Designing a small helical binder for DegU

How can a small protein grip a surface that is partly oily and partly charged? On the transcriptional regulatory protein DegU from Actinomycetes, this site mixes nonpolar side chains with arginines, aspartates and glutamines. Burying nonpolar surface is generally favorable, whereas a polar group taken out of water needs a new partner.

The target sequence is MSRVTVTVDAEDAVSRAGVLAMLRRRPEFELVDAHEAAEVTVMVLDQLDDEGEQRMRALRSEWQTRIVLLVRQIETQRLTTAIDCGVVGLMLRAEVSPDSLPQAVLAAASGRGSMSGDLLSRLFEQVSRLQRQADTGQAVGLSYLTGREQDVLRLVADGLDTTEIAAKLSYSERTVKKCLYELNSRLQLRNRAHAVGYAMRHGLI

The starting 75-residue binder is MFSEPFSLVDDDVDDEEDRRLMREARRAFTTAERIYERLIRDFDDLDDDEISSSLSRVRRYTRIGMFFVRLARNR

A model of the two together, with the target as the first chain:
């Protein structure tokens, strides 16, 4: 039975050394320096931000490596993003141990998933909320914004007018106006300032 | 030779979590399918950005569904 090839992608040397120490003692693993040779990448972050998302997507597109993500904390709305980026295992760093980390890596290598119980409970709640909003979307408001809608509303919140937004996003002014009109109509909002206020209060932007 | 009855307590807890995981996977796949069907129905009325957004949402819900399946397989 061949060993599982693993690499560690960590923000700092201490985190990298700690994860390597947990894996190095196990005969199931072959530690490699490069992602192109690794069946599993253990990625260590403090929080998942846009830079971390980009790095995970790049790993998936360039190398056929499965990602186990270790985080100190993660916002609930980022849980589905991590999954969309290709994560198959997600653990809080506080729960990482010489037993739990090898188990998560082995699961990933065999095409299985892993998730800390607290994170799983939060994921169930987030997905249930998203599903209910999709089922009743016309009545609830801004909780289900398209990417275009989010981009436009963020720039409205920054004080840009329709012309400036169109230029920045490479849309026509007509497209920007249509987006705002349909958003307000769909969500029964009076104007774009009302839509921005609602989106900010509910963490949509 | 008679075997011991299968314990229902431990299996019921594990089975309930697996059933929840598979239920959530099916719901995610159904959501992806619904989004795809709407995209096809409304295609002529959508611009390229709206089409791209809908496809990204299909991929996202499909990946959520697959993640729940992968968790259930670990049981």
């Amino acid at each position: 039975m061949s060993r599982v090839t693993v690499t560690v992608d960590a923000e700092d040397a201490v985190s990298r050394a700690g994860v390597l120490a947990m894996l190095r003692r196990r005969p199931e693993f072959e530690l490699v320096d490069a992602h192109e040779a690794a069946e599993v990448t253990v990625m260590v972050l403090d929080q998942l931000d846009d830079e971390g998302e980009q790095r995970m997507r790049a790993l998936r597109s360039e190398w056929q490596t499965r990602i186990v993500l270790l985080v100190r904390q993660i916002e609930t709305q980022r849980l589905t993003t991590a999954i969309d980026c290709g994560v198959v295992g997600l653990m809080l760093r506080a729960e990482v141990s010489p037993d739990s980390l090898p188990q998560a890596v082995l699961a990933a290598a065999s095409g299985r998933g892993s998730m800390s119980g607290d994170l799983l409970s939060r994921l169930f709640e987030q997905v249930s909320r998203l599903q209910r909003q999709a089922d009743t979307g016309q009545a609830v408001g801004l909780s289900y914004l398209t990417g275009r809608e989010q981009d436009v509303l963020r720039l409205v919140a920054d004080g840009l007018d329709t012309t400036e937004i169109a230029a920045k996003l490479s849309y026509s002014e007509r497209t920007v106006k249509k987006c705002l009109y349909e958003l307000n109509s769909r969500l029964q909002l009076r104007n774009r300032a009302h839509a921005v206020g609602y989106a900010m209060r509910h963490g949509l932007i | 030779m008679f075997s011991e009855p299968f314990s229902l307590v431990d299996d019921d807890v594990d089975d309930e979590e697996d059933r929840r995981l598979m239920r959530e996977a099916r719901r995610a796949f159904t959501t992806a399918e619904r989004i795809y069907e709407r995209l096809i129905r409304d295609f002529d009325d959508l611009d390229d950005d709206e089409i791209s957004s809908s496809l990204s949402r299909v991929r996202r819900y499909t990946r959520i569904g697959m993640f729940f399946v992968r968790l259930a397989r670990n049981r």

All structures and binding outcomes here are computed, reflecting how a structure prediction model judges each interface, and none is measured. Each round tests a substitution against the working design, the best so far.

Binder F68, on helix 3, rests against target L123, F124 and V127. How does F68Y compare with the starting design? It probably underperforms by a wide margin. The model finds no reliable bound arrangement, perhaps because the added hydroxyl lacks a partner among these nonpolar residues. F68 stays.

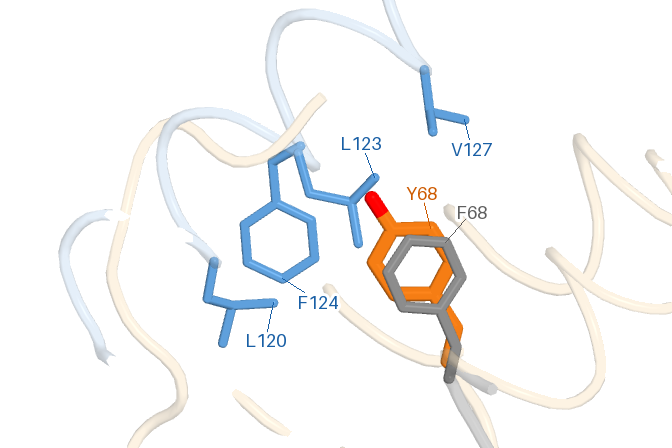
F68Y beside target L120, L123, F124 and V127, with the old side chain gray, the new one orange and target residues blue. Only one of the repeated predictions is pictured each time, with dashes for its possible hydrogen bonds; the text counts only contacts that most of the models share.

Binder L71, further along that helix, lies against target G113, S114 and M115. Is L71V likely to make the binder stickier? No, binding is likely unchanged, so L71 stays. Valine reaches only G113, and binder R60 loses its salt bridge to target D84. A smaller nonpolar group seems sufficient here.

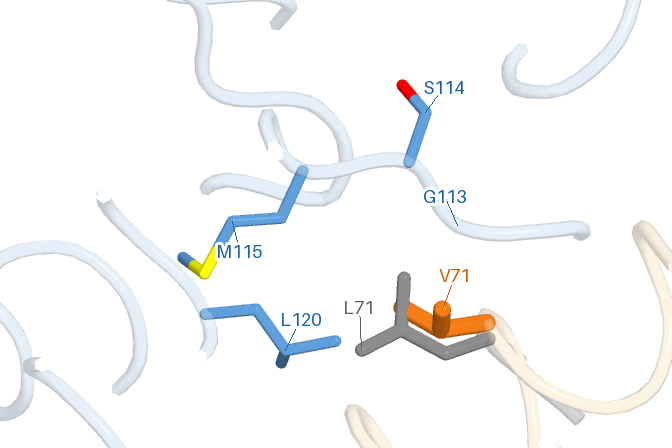
L71V near target G113, S114, M115 and L120.

Binder D47 sits in a loop and makes no lasting target contact. Imagine a version differing only by D47I: how would its affinity compare? Predicted affinity is much lower, and no dependable complex emerges. The contacts do not explain this, though a nonpolar, branched residue might disturb the loop. D47 is kept.

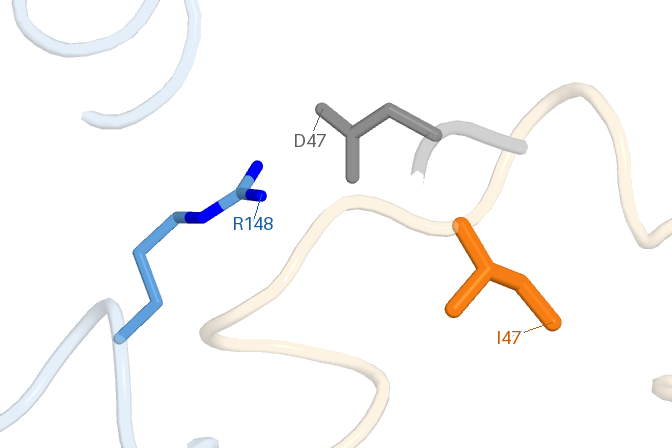
D47I with target R148.

Binder F67, on helix 3, nestles among target I83, V88, M115 and L123. True or false: F67V would favor binding? False; it is predicted to disfavor binding heavily. The model cannot place the binder with confidence, plausibly because valine is too short to span those four side chains. F67 remains.

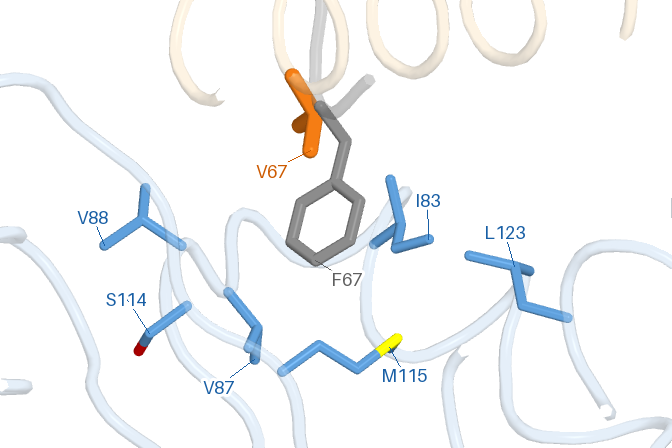
F67V among target I83, V88, M115 and L123.

Binder R60, on helix 3, hydrogen-bonds to target T80 and lies against target D84, forming a salt bridge. Suppose someone swapped in R60L: would that be an upgrade? Yes, a predicted upgrade, and it joins the working design. Leucine packs against both residues, the binder shifts, and binder N74 loses a hydrogen bond to target R112. Compact packing may be worth more here than a salt bridge competing with water.

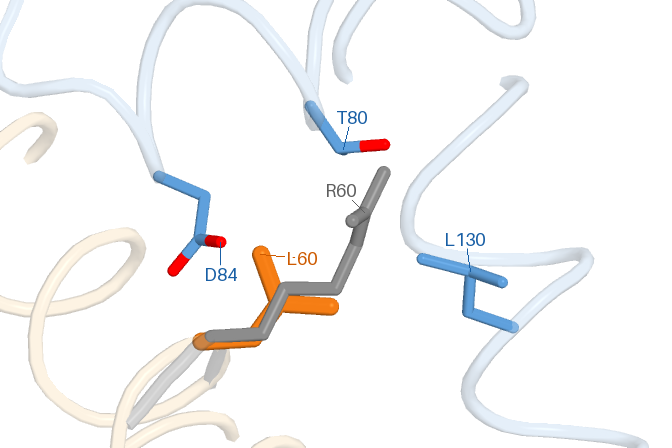
R60L near target T80, D84 and L130.

Binder F68 now touches target L123 and F124. Does F68K help or harm? It is predicted to harm binding severely, leaving no trustworthy bound arrangement. A charge probably suits this oily patch as poorly as tyrosine's hydroxyl does. F68 is retained.

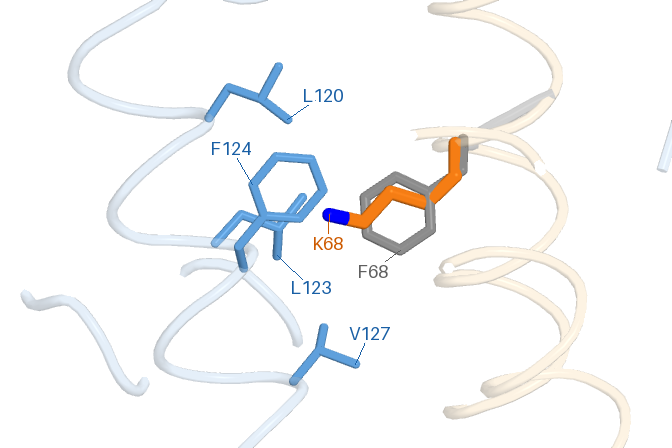
F68K beside target L120, L123, F124 and V127.

Binder E37, on helix 2, only grazes target V140 and G141. How does E37D measure up against the working design? It probably matches it and is not adopted. The binder repositions, and aspartate brushes target R190 and N191 instead. Neither acid seems to supply much grip.

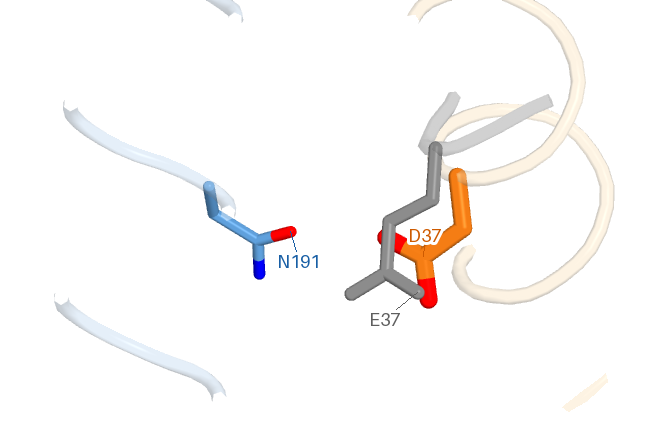
E37D with target N191.

Would E37N, which removes the charge from that same lightly touching binder residue, make the binder stickier? No, the prediction is essentially unchanged, and E37 stays. In a shifted pose, asparagine skims target L142, while binder T31 gains packing against target Q131. Charge appears unimportant at this position.

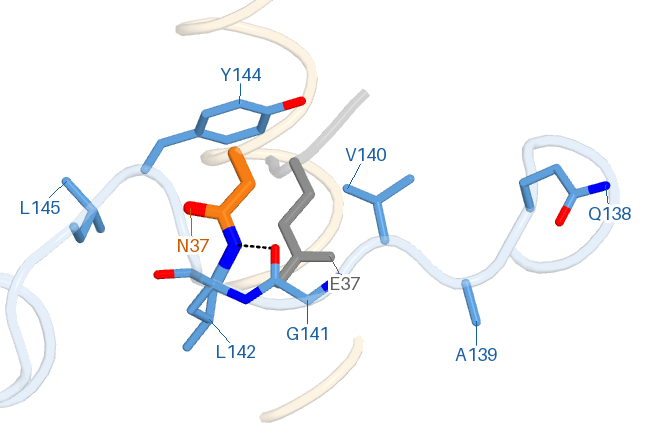
E37N near target V140, G141 and L142.

Binder S56, on helix 3, has no consistent target partner. How would affinity compare in a version carrying S56R? It is predicted to be higher, so R56 is carried forward. The pose changes, but arginine finds no steady partner either, leaving the gain unexplained by contacts. One possibility is that arginine, a better helix former than serine, steadies the binding helix.

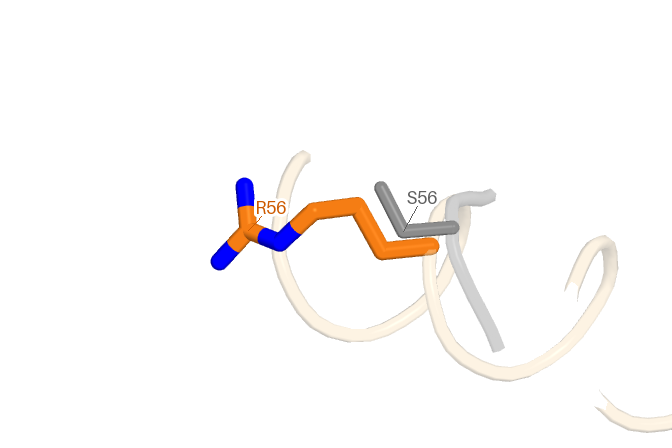
S56R, with no target residue close enough to show.

Binder R27, on helix 2, packs against target Q131 and hydrogen-bonds to it through both side chain and backbone. True or false: R27K would favor binding? False; binding is expected to be unaffected, and R27 stays. The binder moves and only the backbone bond survives, suggesting that the side-chain contacts are dispensable.

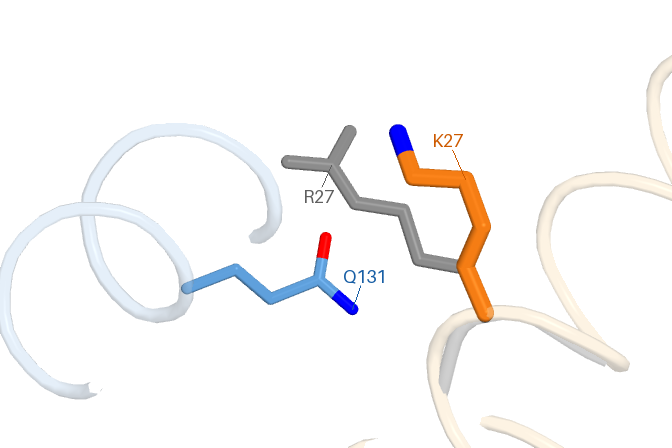
R27K beside target Q131.

Binder R38, also on helix 2, brushes target Q138, A139 and V140. Would R38Q be an upgrade? No, the model makes it more of a wash, so R38 remains. The pose shifts and glutamine holds no regular contact, so those glancing touches probably contribute little.

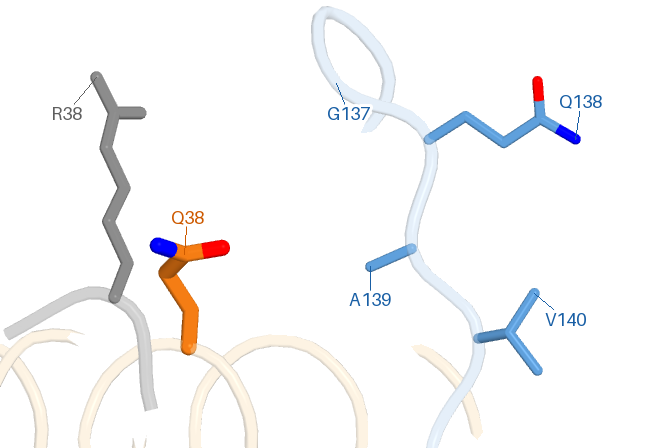
R38Q near target Q138, A139 and V140.

Binder R57, on helix 3, just reaches target A134. Does R57Y help or harm binding? Neither, really, according to the prediction, and it is set aside. Tyrosine grazes target S143 as the binder resettles, and binder L21 loses contact with target L120. The ring apparently finds little to bury itself against.

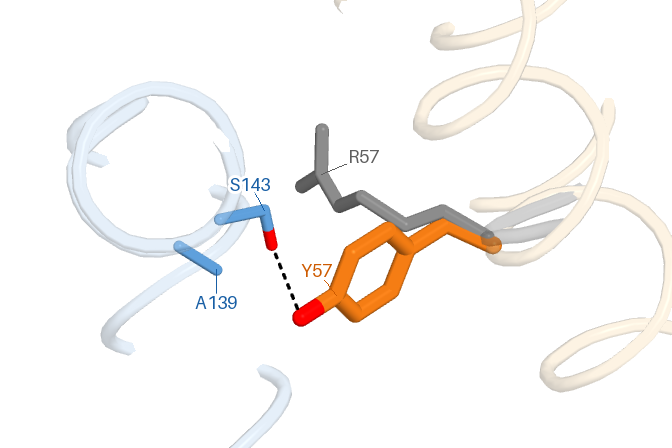
R57Y near target A139 and S143.

Binder F67 still contacts target I83, V88, M115 and L123. How does F67L compare with the working design? It probably falls far short, so F67 stays. Leucine touches I83 and V88 but misses M115 and L123. As the pose shifts, binder I64 trades target T80 for I83, and binder F68 loses a contact with target V127. Together with valine, this suggests that being nonpolar is not enough without the ring's size and shape.

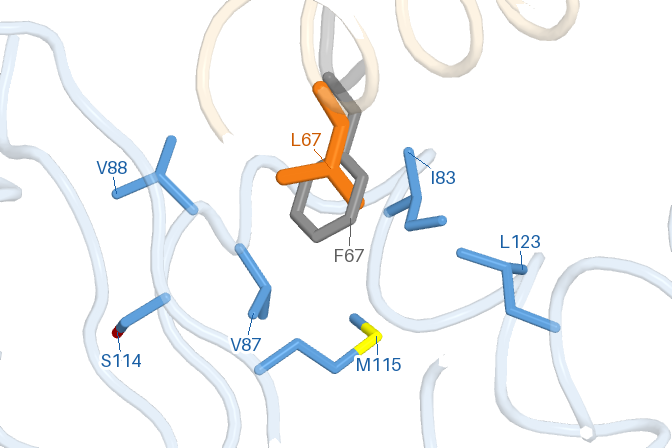
F67L among target I83, V88, M115 and L123.

Binder F29, on helix 2, makes no sustained contact with the target. Is F29Y likely to make the binder stickier? No, binding is likely about the same, and F29 is kept. The pose moves, but tyrosine stays unengaged too. An extra hydroxyl seems harmless here, away from the packed interface.

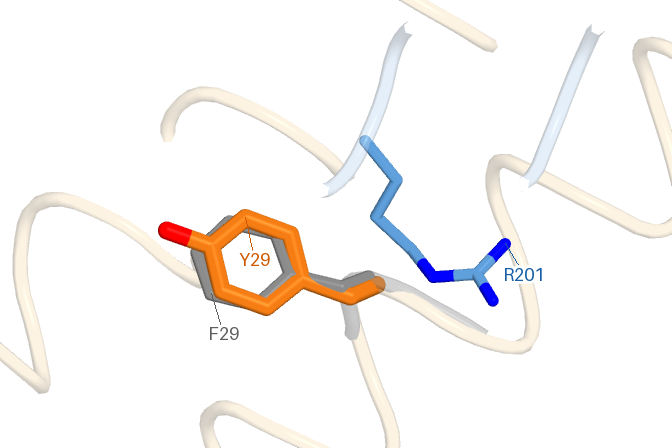
F29Y with target R201.

Binder R63, on helix 3, forms a salt bridge with target D84, packs against it and hydrogen-bonds to its backbone. It also lies near the like charges of target R57 and R60, touching the latter. How would affinity compare with R63E? It is predicted to be far lower, so R63 remains. Glutamate pairs with target R60 but abandons D84. The binder shifts, losing contacts from its R27 and T31 to target Q131 and from its F68 to target V127. One new salt bridge seemingly cannot replace arginine's several holds on D84.

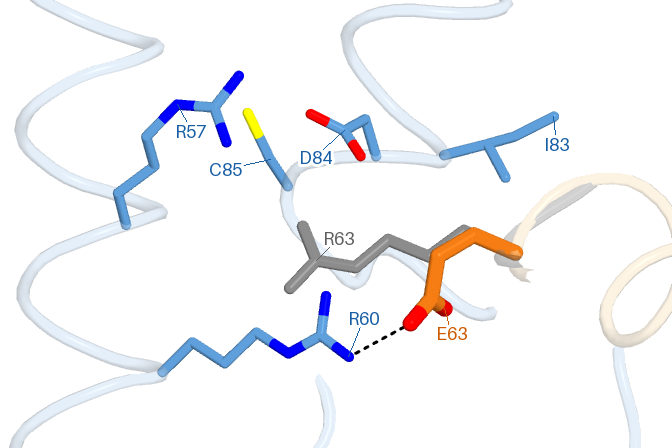
R63E near target R57, R60 and D84.

Binder R34, on helix 2, lightly touches target D135 and V140. True or false: R34H would favor binding? False; predicted binding hardly moves, and R34 stays. Histidine makes no steady contact, so the longer arginine probably adds little at this stage.

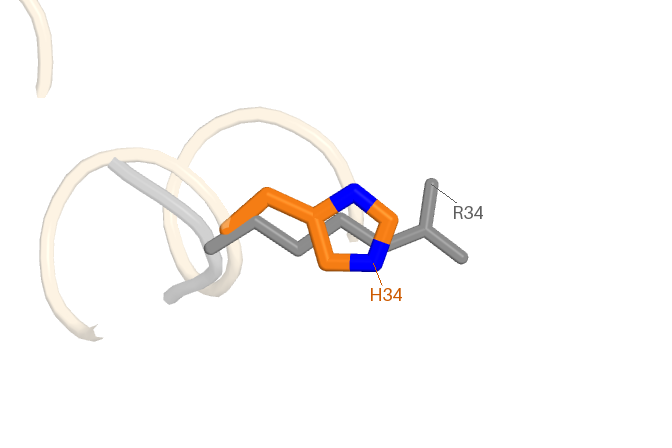
R34H, with no target residue near enough to draw.

Binder Y61, on helix 3, lies against target L130 and Q131 and hydrogen-bonds to the L130 backbone. Would swapping in Y61F be an upgrade? Yes, the model favors it, and F61 enters the working design. The ring keeps both packing partners without the hydrogen bond, while the pose adjusts and binder R27 stops packing against Q131. The hydroxyl may have cost more to take out of water than its bond repaid.

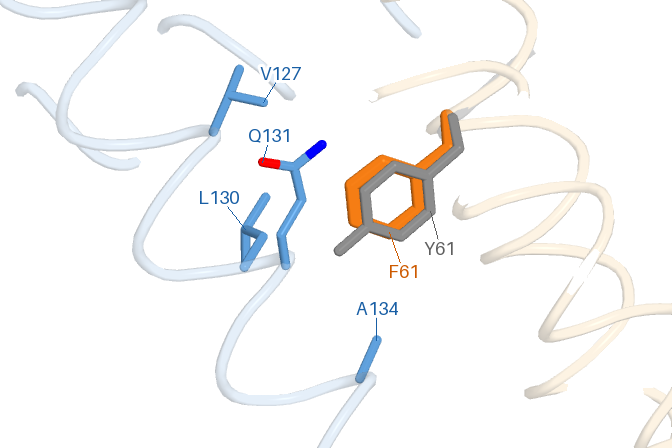
Y61F beside target V127, L130, Q131 and A134.

Binder F68 continues to rest on target L123 and F124. Does F68N help or harm? It is expected to harm binding greatly, and no convincing complex is found. Asparagine is small and polar, and like tyrosine and lysine it probably puts a water-loving group against an oily surface. F68 stays.

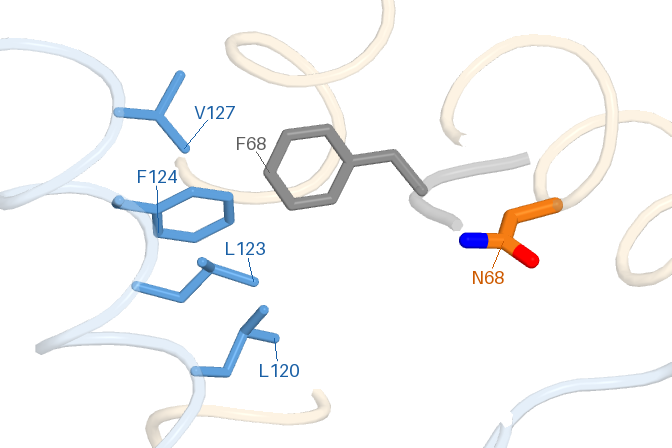
F68N beside target L120, L123, F124 and V127.

The best design overall carries S56R+R60L+Y61F. It has a confidently modelled interface and is predicted to bind far better than the start.

Its sequence is MFSEPFSLVDDDVDDEEDRRLMREARRAFTTAERIYERLIRDFDDLDDDEISSSLRRVRLFTRIGMFFVRLARNR

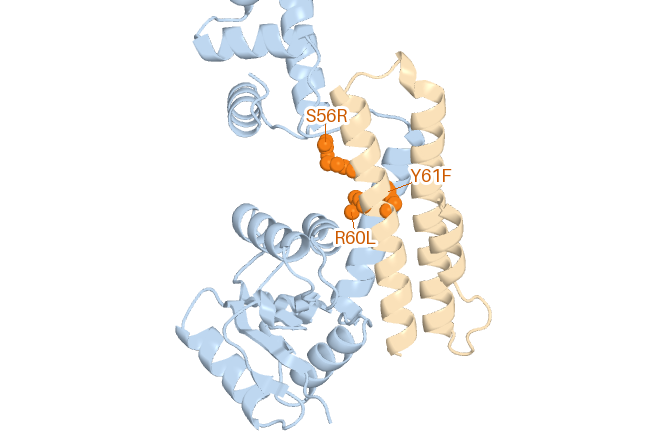
The final complex, with the target pale blue, the binder pale orange and the side chains that differ from the start as orange spheres.

So what does this target want? The predictions favor a nonpolar face on binder helix 3, centered on two phenylalanines. Binder F67 spans target I83, V88, M115 and L123, and binder F68 covers target L123 and F124. Avoid smaller aliphatic side chains at the first and polar or charged groups at the second, even a lone hydroxyl.

Nearby, they favor leucine at binder position 60 against target T80 and D84, phenylalanine at 61 against target L130 and Q131, and arginine at 63 to hold target D84. Avoid reversing that charge, despite the neighboring target arginines. Binder position 71 accepts leucine or valine.

Helix 2 adds contacts with target F124 and Q131, and tolerates the substitutions tried at binder positions 27, 29, 34, 37 and 38. Residues without steady contacts can still matter: the predictions prefer arginine to serine at binder position 56, and strongly prefer aspartate to isoleucine at 47.